# Editing a minibinder against a DUF4258 domain-containing protein

The target was a DUF4258 domain-containing protein from Phycisphaerae.

Target sequence: MRGMDAKARRALRTIRGCVRSERYIVLPHFTQQMDRRGLFWPDVLAVLDDPAEVKAQGFDRFSRRKWILTGTAADGLGVEIVCVLDVDERGEVTVFITIY

Starting binder: NKEKILIKYLRKKLKQLVEAFKYYKFVFKQDKDPDKELLKEVEKMLKELEKFFKKFDKLAKKISYKTLKKEYNKIKNKAYKIGDKVEKKYFLN

Every structure and binding outcome below was predicted by computation, and none was measured.

## Candidate 1: Phe91Tyr

In the starting binder, the first template, Phe91 of helix 3 rested against target Leu27 and Ile97. The Phe91Tyr variant showed a loss of predicted affinity and was set aside. Tyrosine kept both contacts, reached target Asp60 and hydrogen-bonded to target Arg64. The new bond may not have repaid the cost of removing water from the hydroxyl.

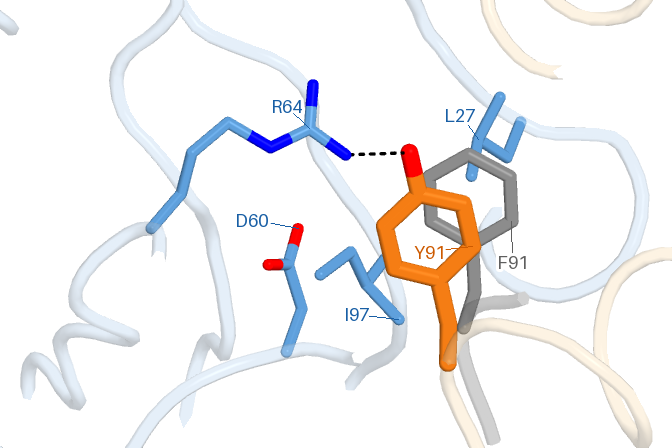
Phe91Tyr is shown with the old side chain gray, the new one orange, and target Leu27, Asp60, Arg64 and Ile97 blue. Throughout, dashed lines are the polar contacts of just the one model drawn; the text counts only contacts that most of the models share.

## Candidate 2: Phe26Ala + Phe91His

This pair replaced binder Phe91 along with Phe26 of helix 1, which grazed target Asp86, Val87 and Asp88. Relative to the template, modelled affinity was sharply lowered. Neither new residue held a steady contact, and binder Tyr23 and Glu87 lost hydrogen bonds to target Asp86 and His29, respectively. Removing two large hydrophobic rings probably loosened the wider interface.

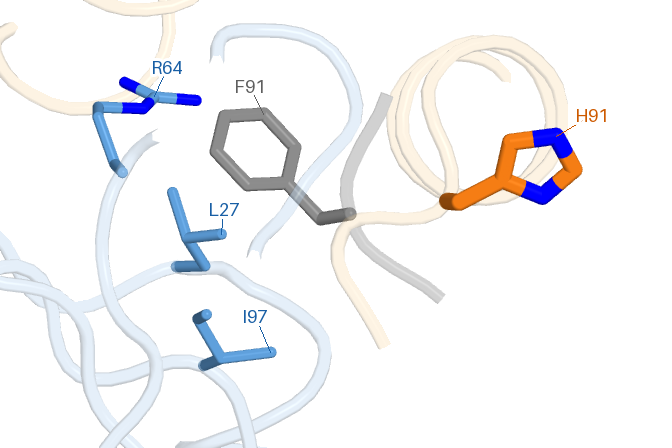
Phe91His is shown beside target Leu27, Arg64 and Ile97.

## Candidate 3: Ala20Met

Binder Ala20, in helix 1, lay against target Leu27. Bearing Ala20Met, the binder was predicted to bind about as strongly, and the template stayed. Methionine reached target Ile25 and Pro28, but contacts shifted elsewhere, and binder Tyr23 lost its hydrogen bond to target Arg64. Gains and losses apparently cancelled.

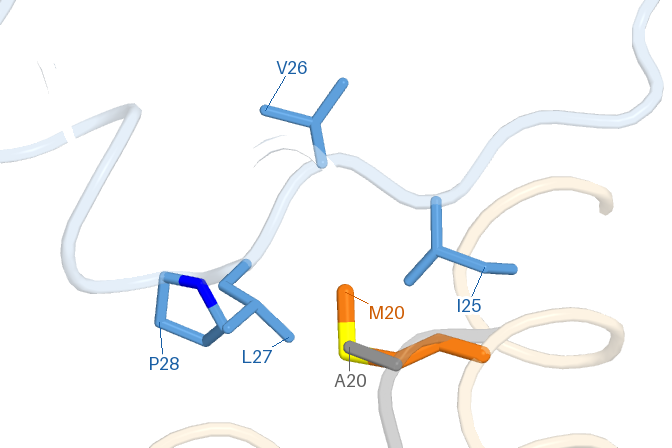
Ala20Met appears with target Ile25, Val26, Leu27 and Pro28.

## Candidate 4: Glu19Asp

Binder Glu19, in helix 1, only brushed target Ile25 and Arg90. With Glu19Asp, computed binding stayed about level, and the edit was not kept. Aspartate still skimmed target Ile25, so shortening this peripheral side chain while preserving its charge probably sacrificed little.

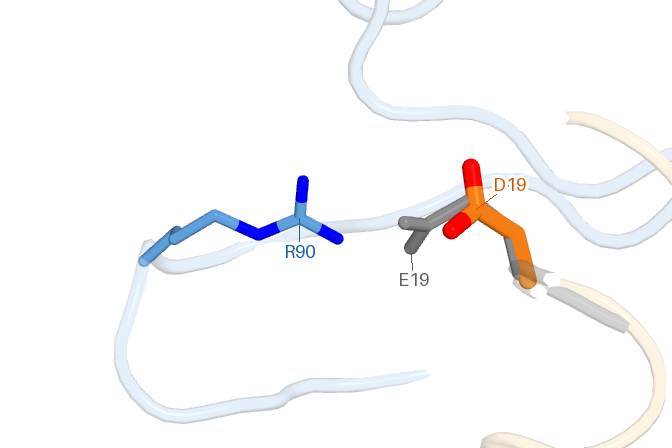
Glu19Asp is drawn with target Arg90.

## Candidate 5: Tyr80Trp + Phe91Tyr

In binder helix 3, Tyr80 leaned on target Pro28 and Gln32, and Phe91 on target Leu27 and Ile97. After both were replaced, predicted binding deteriorated. Trp80 met target Thr31 and Gln32, binder Asp84 gained a hydrogen bond to that glutamine, and Tyr91 added target Asp60. The loss resembled that with Phe91Tyr alone, leaving tryptophan's effect unclear.

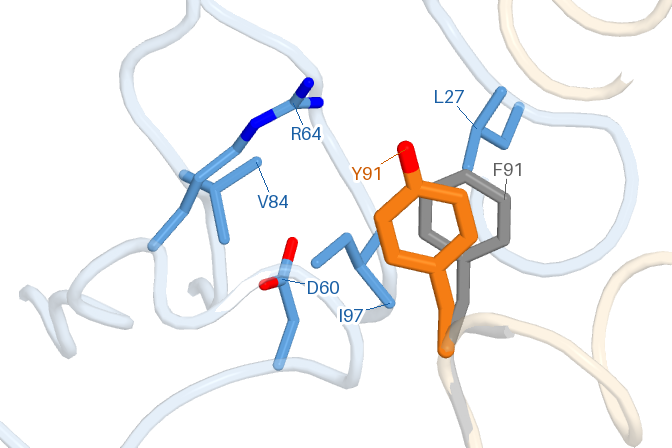
Phe91Tyr is shown among target Leu27, Asp60, Arg64, Val84 and Ile97.

## Candidate 6: Phe26Tyr

Binder Phe26 lay at the fringe of target Asp86, Val87 and Asp88. The Phe26Tyr variant gave rough parity in predicted affinity and was not adopted. Tyrosine made only glancing contact with the first two, so its hydroxyl apparently found little to do.

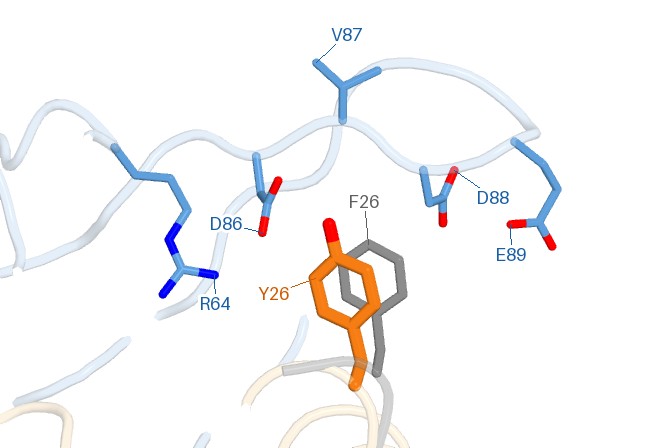
Phe26Tyr appears near target Asp86, Val87 and Asp88.

## Candidate 7: Tyr24Met

Tyr24Met replaced a ring in binder helix 1 that sat against target Pro28. Compared with the template, expected affinity was lowered. Methionine touched the same proline, so the contacts alone did not explain the loss. Aromatic rings often stack well on proline, which a flexible chain may have failed to imitate.

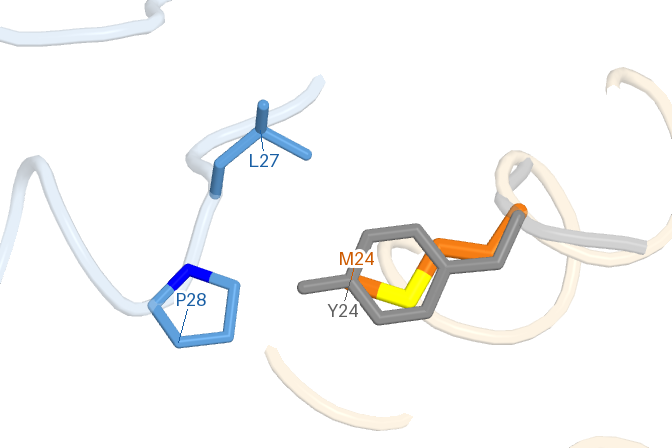
Tyr24Met is drawn beside target Leu27 and Pro28.

## Candidate 8: Tyr80Trp + Glu87Asp

In binder helix 3, Tyr80 contacted target Pro28 and Gln32, while Glu87 touched target Leu27 and His29 and hydrogen-bonded to the latter's backbone. Bearing Tyr80Trp + Glu87Asp, the binder was predicted to bind more strongly and became the template.

Asp87 preserved the glutamate's contacts, Trp80 met target Thr31 and Gln32, and binder Asp84 again bonded to that glutamine. A shorter acid may have held the backbone at less cost in flexibility, while tryptophan offered a broader surface. Neither edit was tried alone, so the credit belonged to the pair.

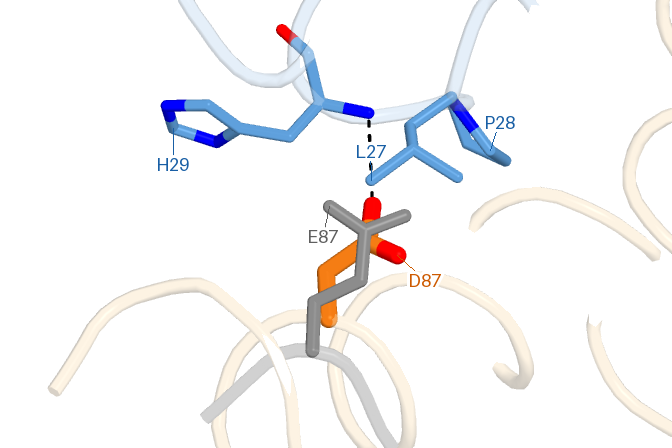
Glu87Asp is shown with target Leu27, Pro28 and His29.

## Candidate 9: Lys12Leu + Leu17Phe

In binder helix 1, Lys12 lightly touched target Tyr24 and Trp41, and Leu17 grazed target Pro28. With both edits, predicted binding went down steeply. The binder could no longer be placed reliably on the target, leaving no contacts to interpret. Either the lost charge or the added bulk could have been responsible.

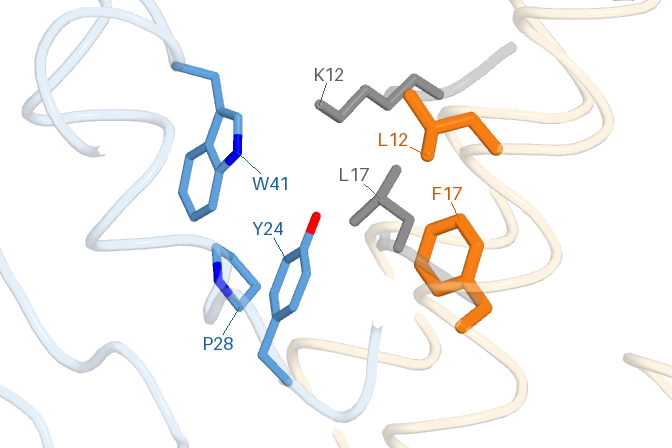
Lys12Leu + Leu17Phe appears with target Tyr24, Pro28 and Trp41.

## Candidate 10: Gln16Phe

Binder Gln16, in helix 1, rested on target Val26. After Gln16Phe, modelled binding improved, and this candidate became the template, carrying Trp80 and Asp87 with it.

Phenylalanine spanned target Tyr24, Val26 and Trp41, while binder Tyr9 settled against that tryptophan and hydrogen-bonded to its backbone. A large nonpolar ring probably suited this hydrophobic, partly aromatic patch better than a polar amide did.

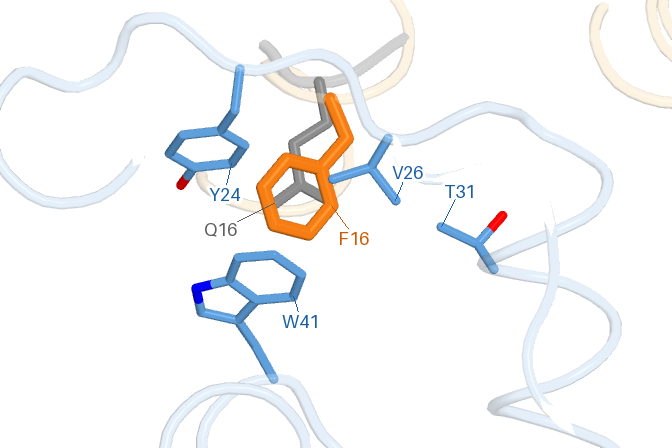
Gln16Phe is drawn among target Tyr24, Val26, Thr31 and Trp41.

## Candidate 11: Phe91Ile

Binder Phe91 still covered target Leu27 and Ile97. The Phe91Ile variant brought a loss of computed affinity. Isoleucine retained both partners, but neighboring binder Tyr90 lost its packing against target Arg61. Hydrophobicity alone seemed insufficient, perhaps because a branched side chain filled the site differently from a flat ring.

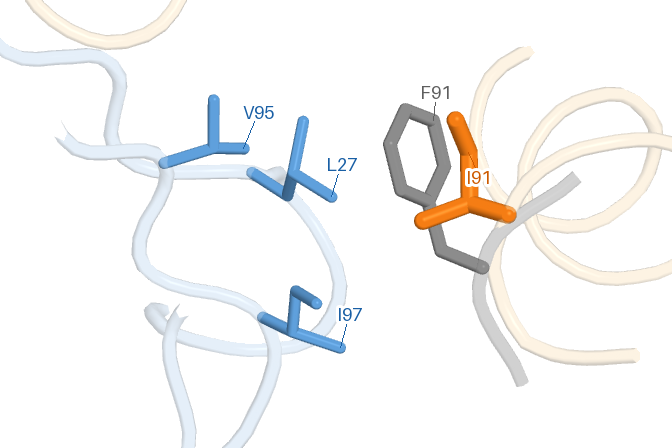
Phe91Ile is shown beside target Leu27, Val95 and Ile97.

## Candidate 12: Asp31Asn

Asp31Asn neutralized a binder loop residue in faint contact with target Arg61. Predicted affinity was neither clearly raised nor lowered, and the template stayed. Asparagine merely brushed target Phe62, and the charge at this edge apparently mattered little.

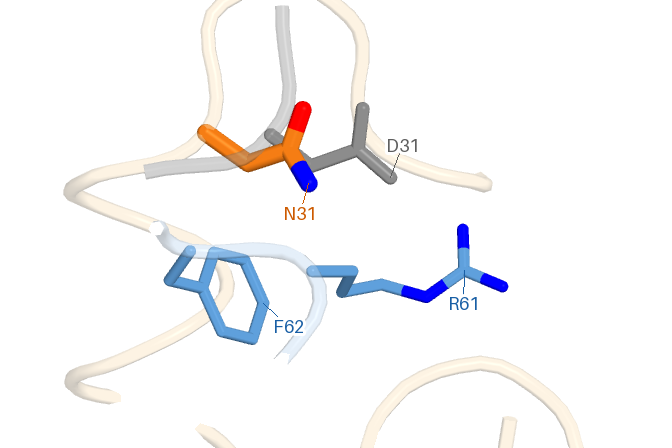
Asp31Asn appears near target Arg61 and Phe62.

## Candidate 13: Phe16Leu + Tyr24Trp

Binder Phe16 covered target Tyr24, Val26 and Trp41, while the binder's own Tyr24 met target Pro28. Bearing both edits, the binder was expected to bind far less strongly. Trp24 added target Leu27, but Leu16 reached only target Val26, and binder Tyr9 lost hold of target Phe40 and Trp41. Uncovering that patch was a plausible cause, although the edits were not separated.

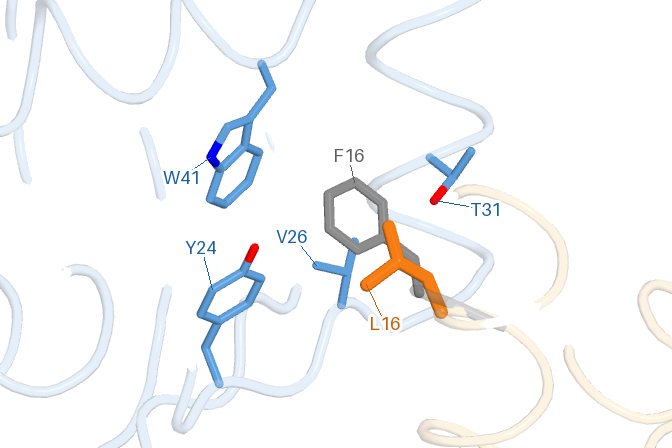
Phe16Leu is drawn with target Tyr24, Val26, Thr31 and Trp41.

## Candidate 14: Phe21Leu + Asp87Gln

Binder Phe21, in helix 1, skimmed target Pro28, while binder Asp87 touched target Leu27 and bonded to the backbone of target His29. After both edits, predicted binding deteriorated. Leu21 remained marginal, whereas Gln87 left target Leu27 and bonded instead to the backbone of target Ile97. Binder Leu92 also slipped off target His29. Weaker anchoring there may have contributed, though an effect of Leu21 could not be excluded.

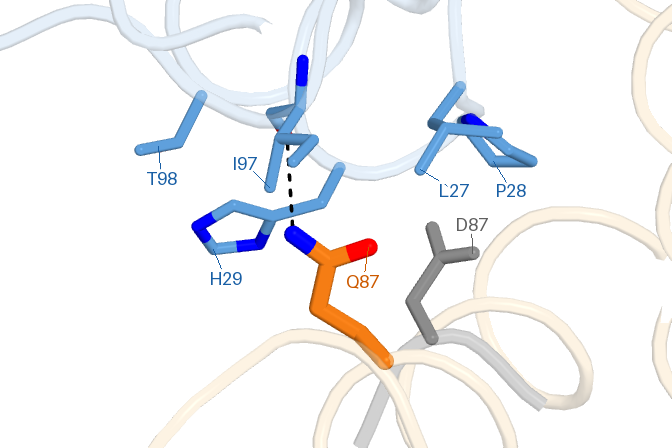
Asp87Gln is shown among target Leu27, His29 and Ile97.

## Candidate 15: Phe26Lys + Lys89Arg

Binder Phe26 now lay against target Asp88, and binder Lys89, in helix 3, hydrogen-bonded through its backbone to target Arg61. The double variant gave near parity in modelled affinity and was not kept. Lys26 formed a salt bridge with target Asp86, but binder Glu19 lost the one it had by now formed with target Arg90, possibly an even trade. Arg89 kept the backbone bond while placing positive charge near target Arg61.

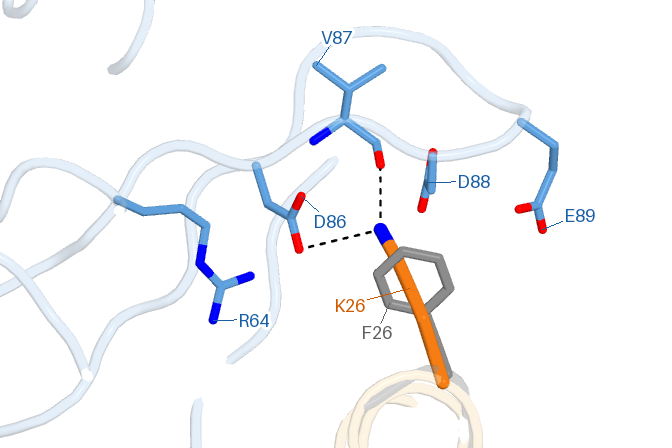
Phe26Lys appears beside target Asp86, Val87 and Asp88.

## Candidate 16: Phe91Tyr

Phe91Tyr was applied to the updated template, where binder Phe91 still met target Leu27 and Ile97. Predicted affinity was neither appreciably raised nor lowered, and phenylalanine stayed. Tyrosine again reached target Asp60 and Arg64, and its backbone now bonded to target Lys66. Such additions may have offset the hydroxyl's cost, suggesting that this edit's effect depended on the surrounding sequence.

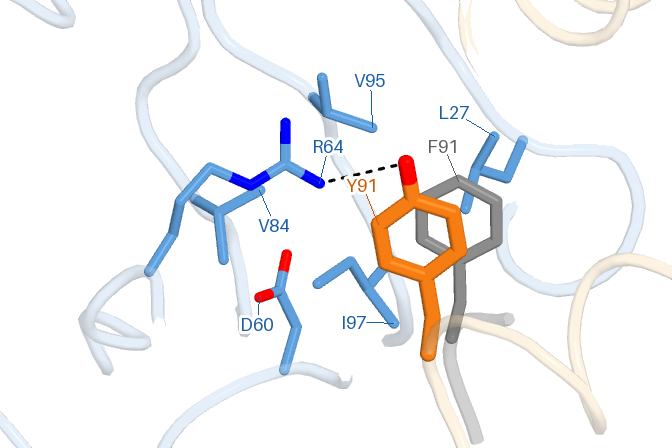
Phe91Tyr is drawn among target Leu27, Asp60, Arg64 and Ile97.

## Candidate 17: Lys89Leu + Tyr90Trp

In binder helix 3, the Lys89 backbone bonded to target Arg61, and Tyr90 lay against target Arg61 and Phe62. Bearing Lys89Leu + Tyr90Trp, the binder was predicted to bind much more weakly. No trustworthy arrangement of the complex emerged, so contacts could not explain the result. Crowding by the larger ring was one possibility.

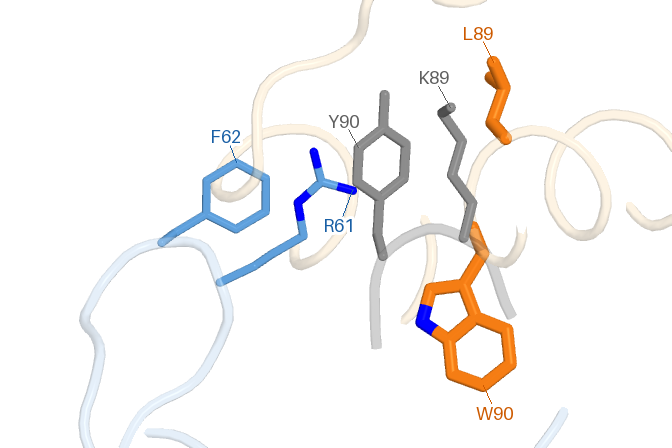
Lys89Leu + Tyr90Trp is overlaid on the template's pose beside target Arg61 and Phe62.

## Candidate 18: Tyr9His + Asp84Gly

Binder Tyr9, in helix 1, engaged target Phe40 and Trp41, while binder Asp84, in helix 3, hydrogen-bonded to target Gln32. With both replaced, computed binding went down. His9 retained only target Phe40, and Gly84 had no lasting partner. Each edit removed a hydrogen bond, and glycine may also have loosened the helix, so either could have contributed.

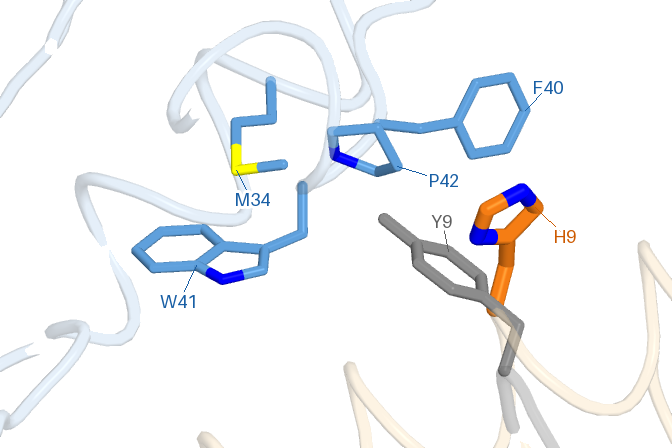
Tyr9His is shown with target Met34, Phe40, Trp41 and Pro42.

## Candidate 19: Phe26Lys

Binder Phe26 rested on target Asp88. After Phe26Lys alone, predicted binding remained comparable, and the template stayed. Lysine paired with target Asp86 and bonded to the backbone of target Val87, but binder Glu19 again lost its salt bridge to target Arg90. Exchanging one charge pair for another apparently gained nothing.

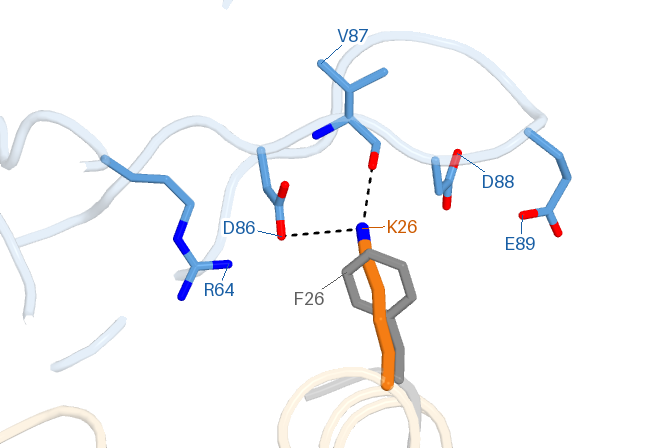
Phe26Lys appears with target Arg64, Asp86, Val87 and Asp88.

## Gln16Phe + Tyr80Trp + Glu87Asp

The best design was candidate 10, which had a confidently modelled interface and was predicted to bind more strongly than the starting binder.

Final binder: NKEKILIKYLRKKLKFLVEAFKYYKFVFKQDKDPDKELLKEVEKMLKELEKFFKKFDKLAKKISYKTLKKEYNKIKNKAWKIGDKVDKKYFLN

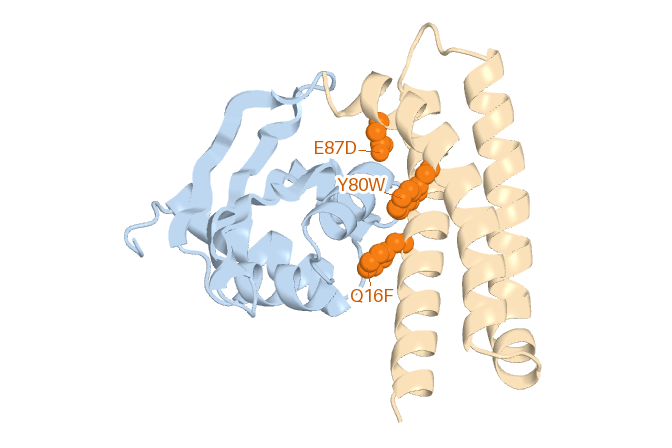
The final complex is shown with the target pale blue, the binder pale orange, and the side chains of Gln16Phe + Tyr80Trp + Glu87Asp as orange spheres.

The predictions favored aromatic side chains along binder helix 1: Phe16 over target Tyr24, Val26 and Trp41, Tyr9 beside target Phe40 and Trp41, and Tyr24 on target Pro28. Binder Tyr23, never edited, supplied hydrogen bonds to target Arg64 and Asp86.

In binder helix 3, they favored Trp80 near target Gln32 together with a short acid, Asp87, at the backbone of target His29. No replacement surpassed Phe91 against target Leu27 and Ile97. Binder Asp84 and Tyr90 extended this face to target Gln32 and to target Arg61 and Phe62, respectively.

The predictions argued against aliphatic replacements for the rings at binder positions 24 and 91. Paired edits also warned, less specifically, against shrinking positions 9, 16 or 84, placing glutamine at 87, or adding hydrophobic character at 12 with 17 or at 89 with 90. The single edits at 19, 20, 26 and 31 were tolerated but brought no predicted gain, even when they made a new salt bridge.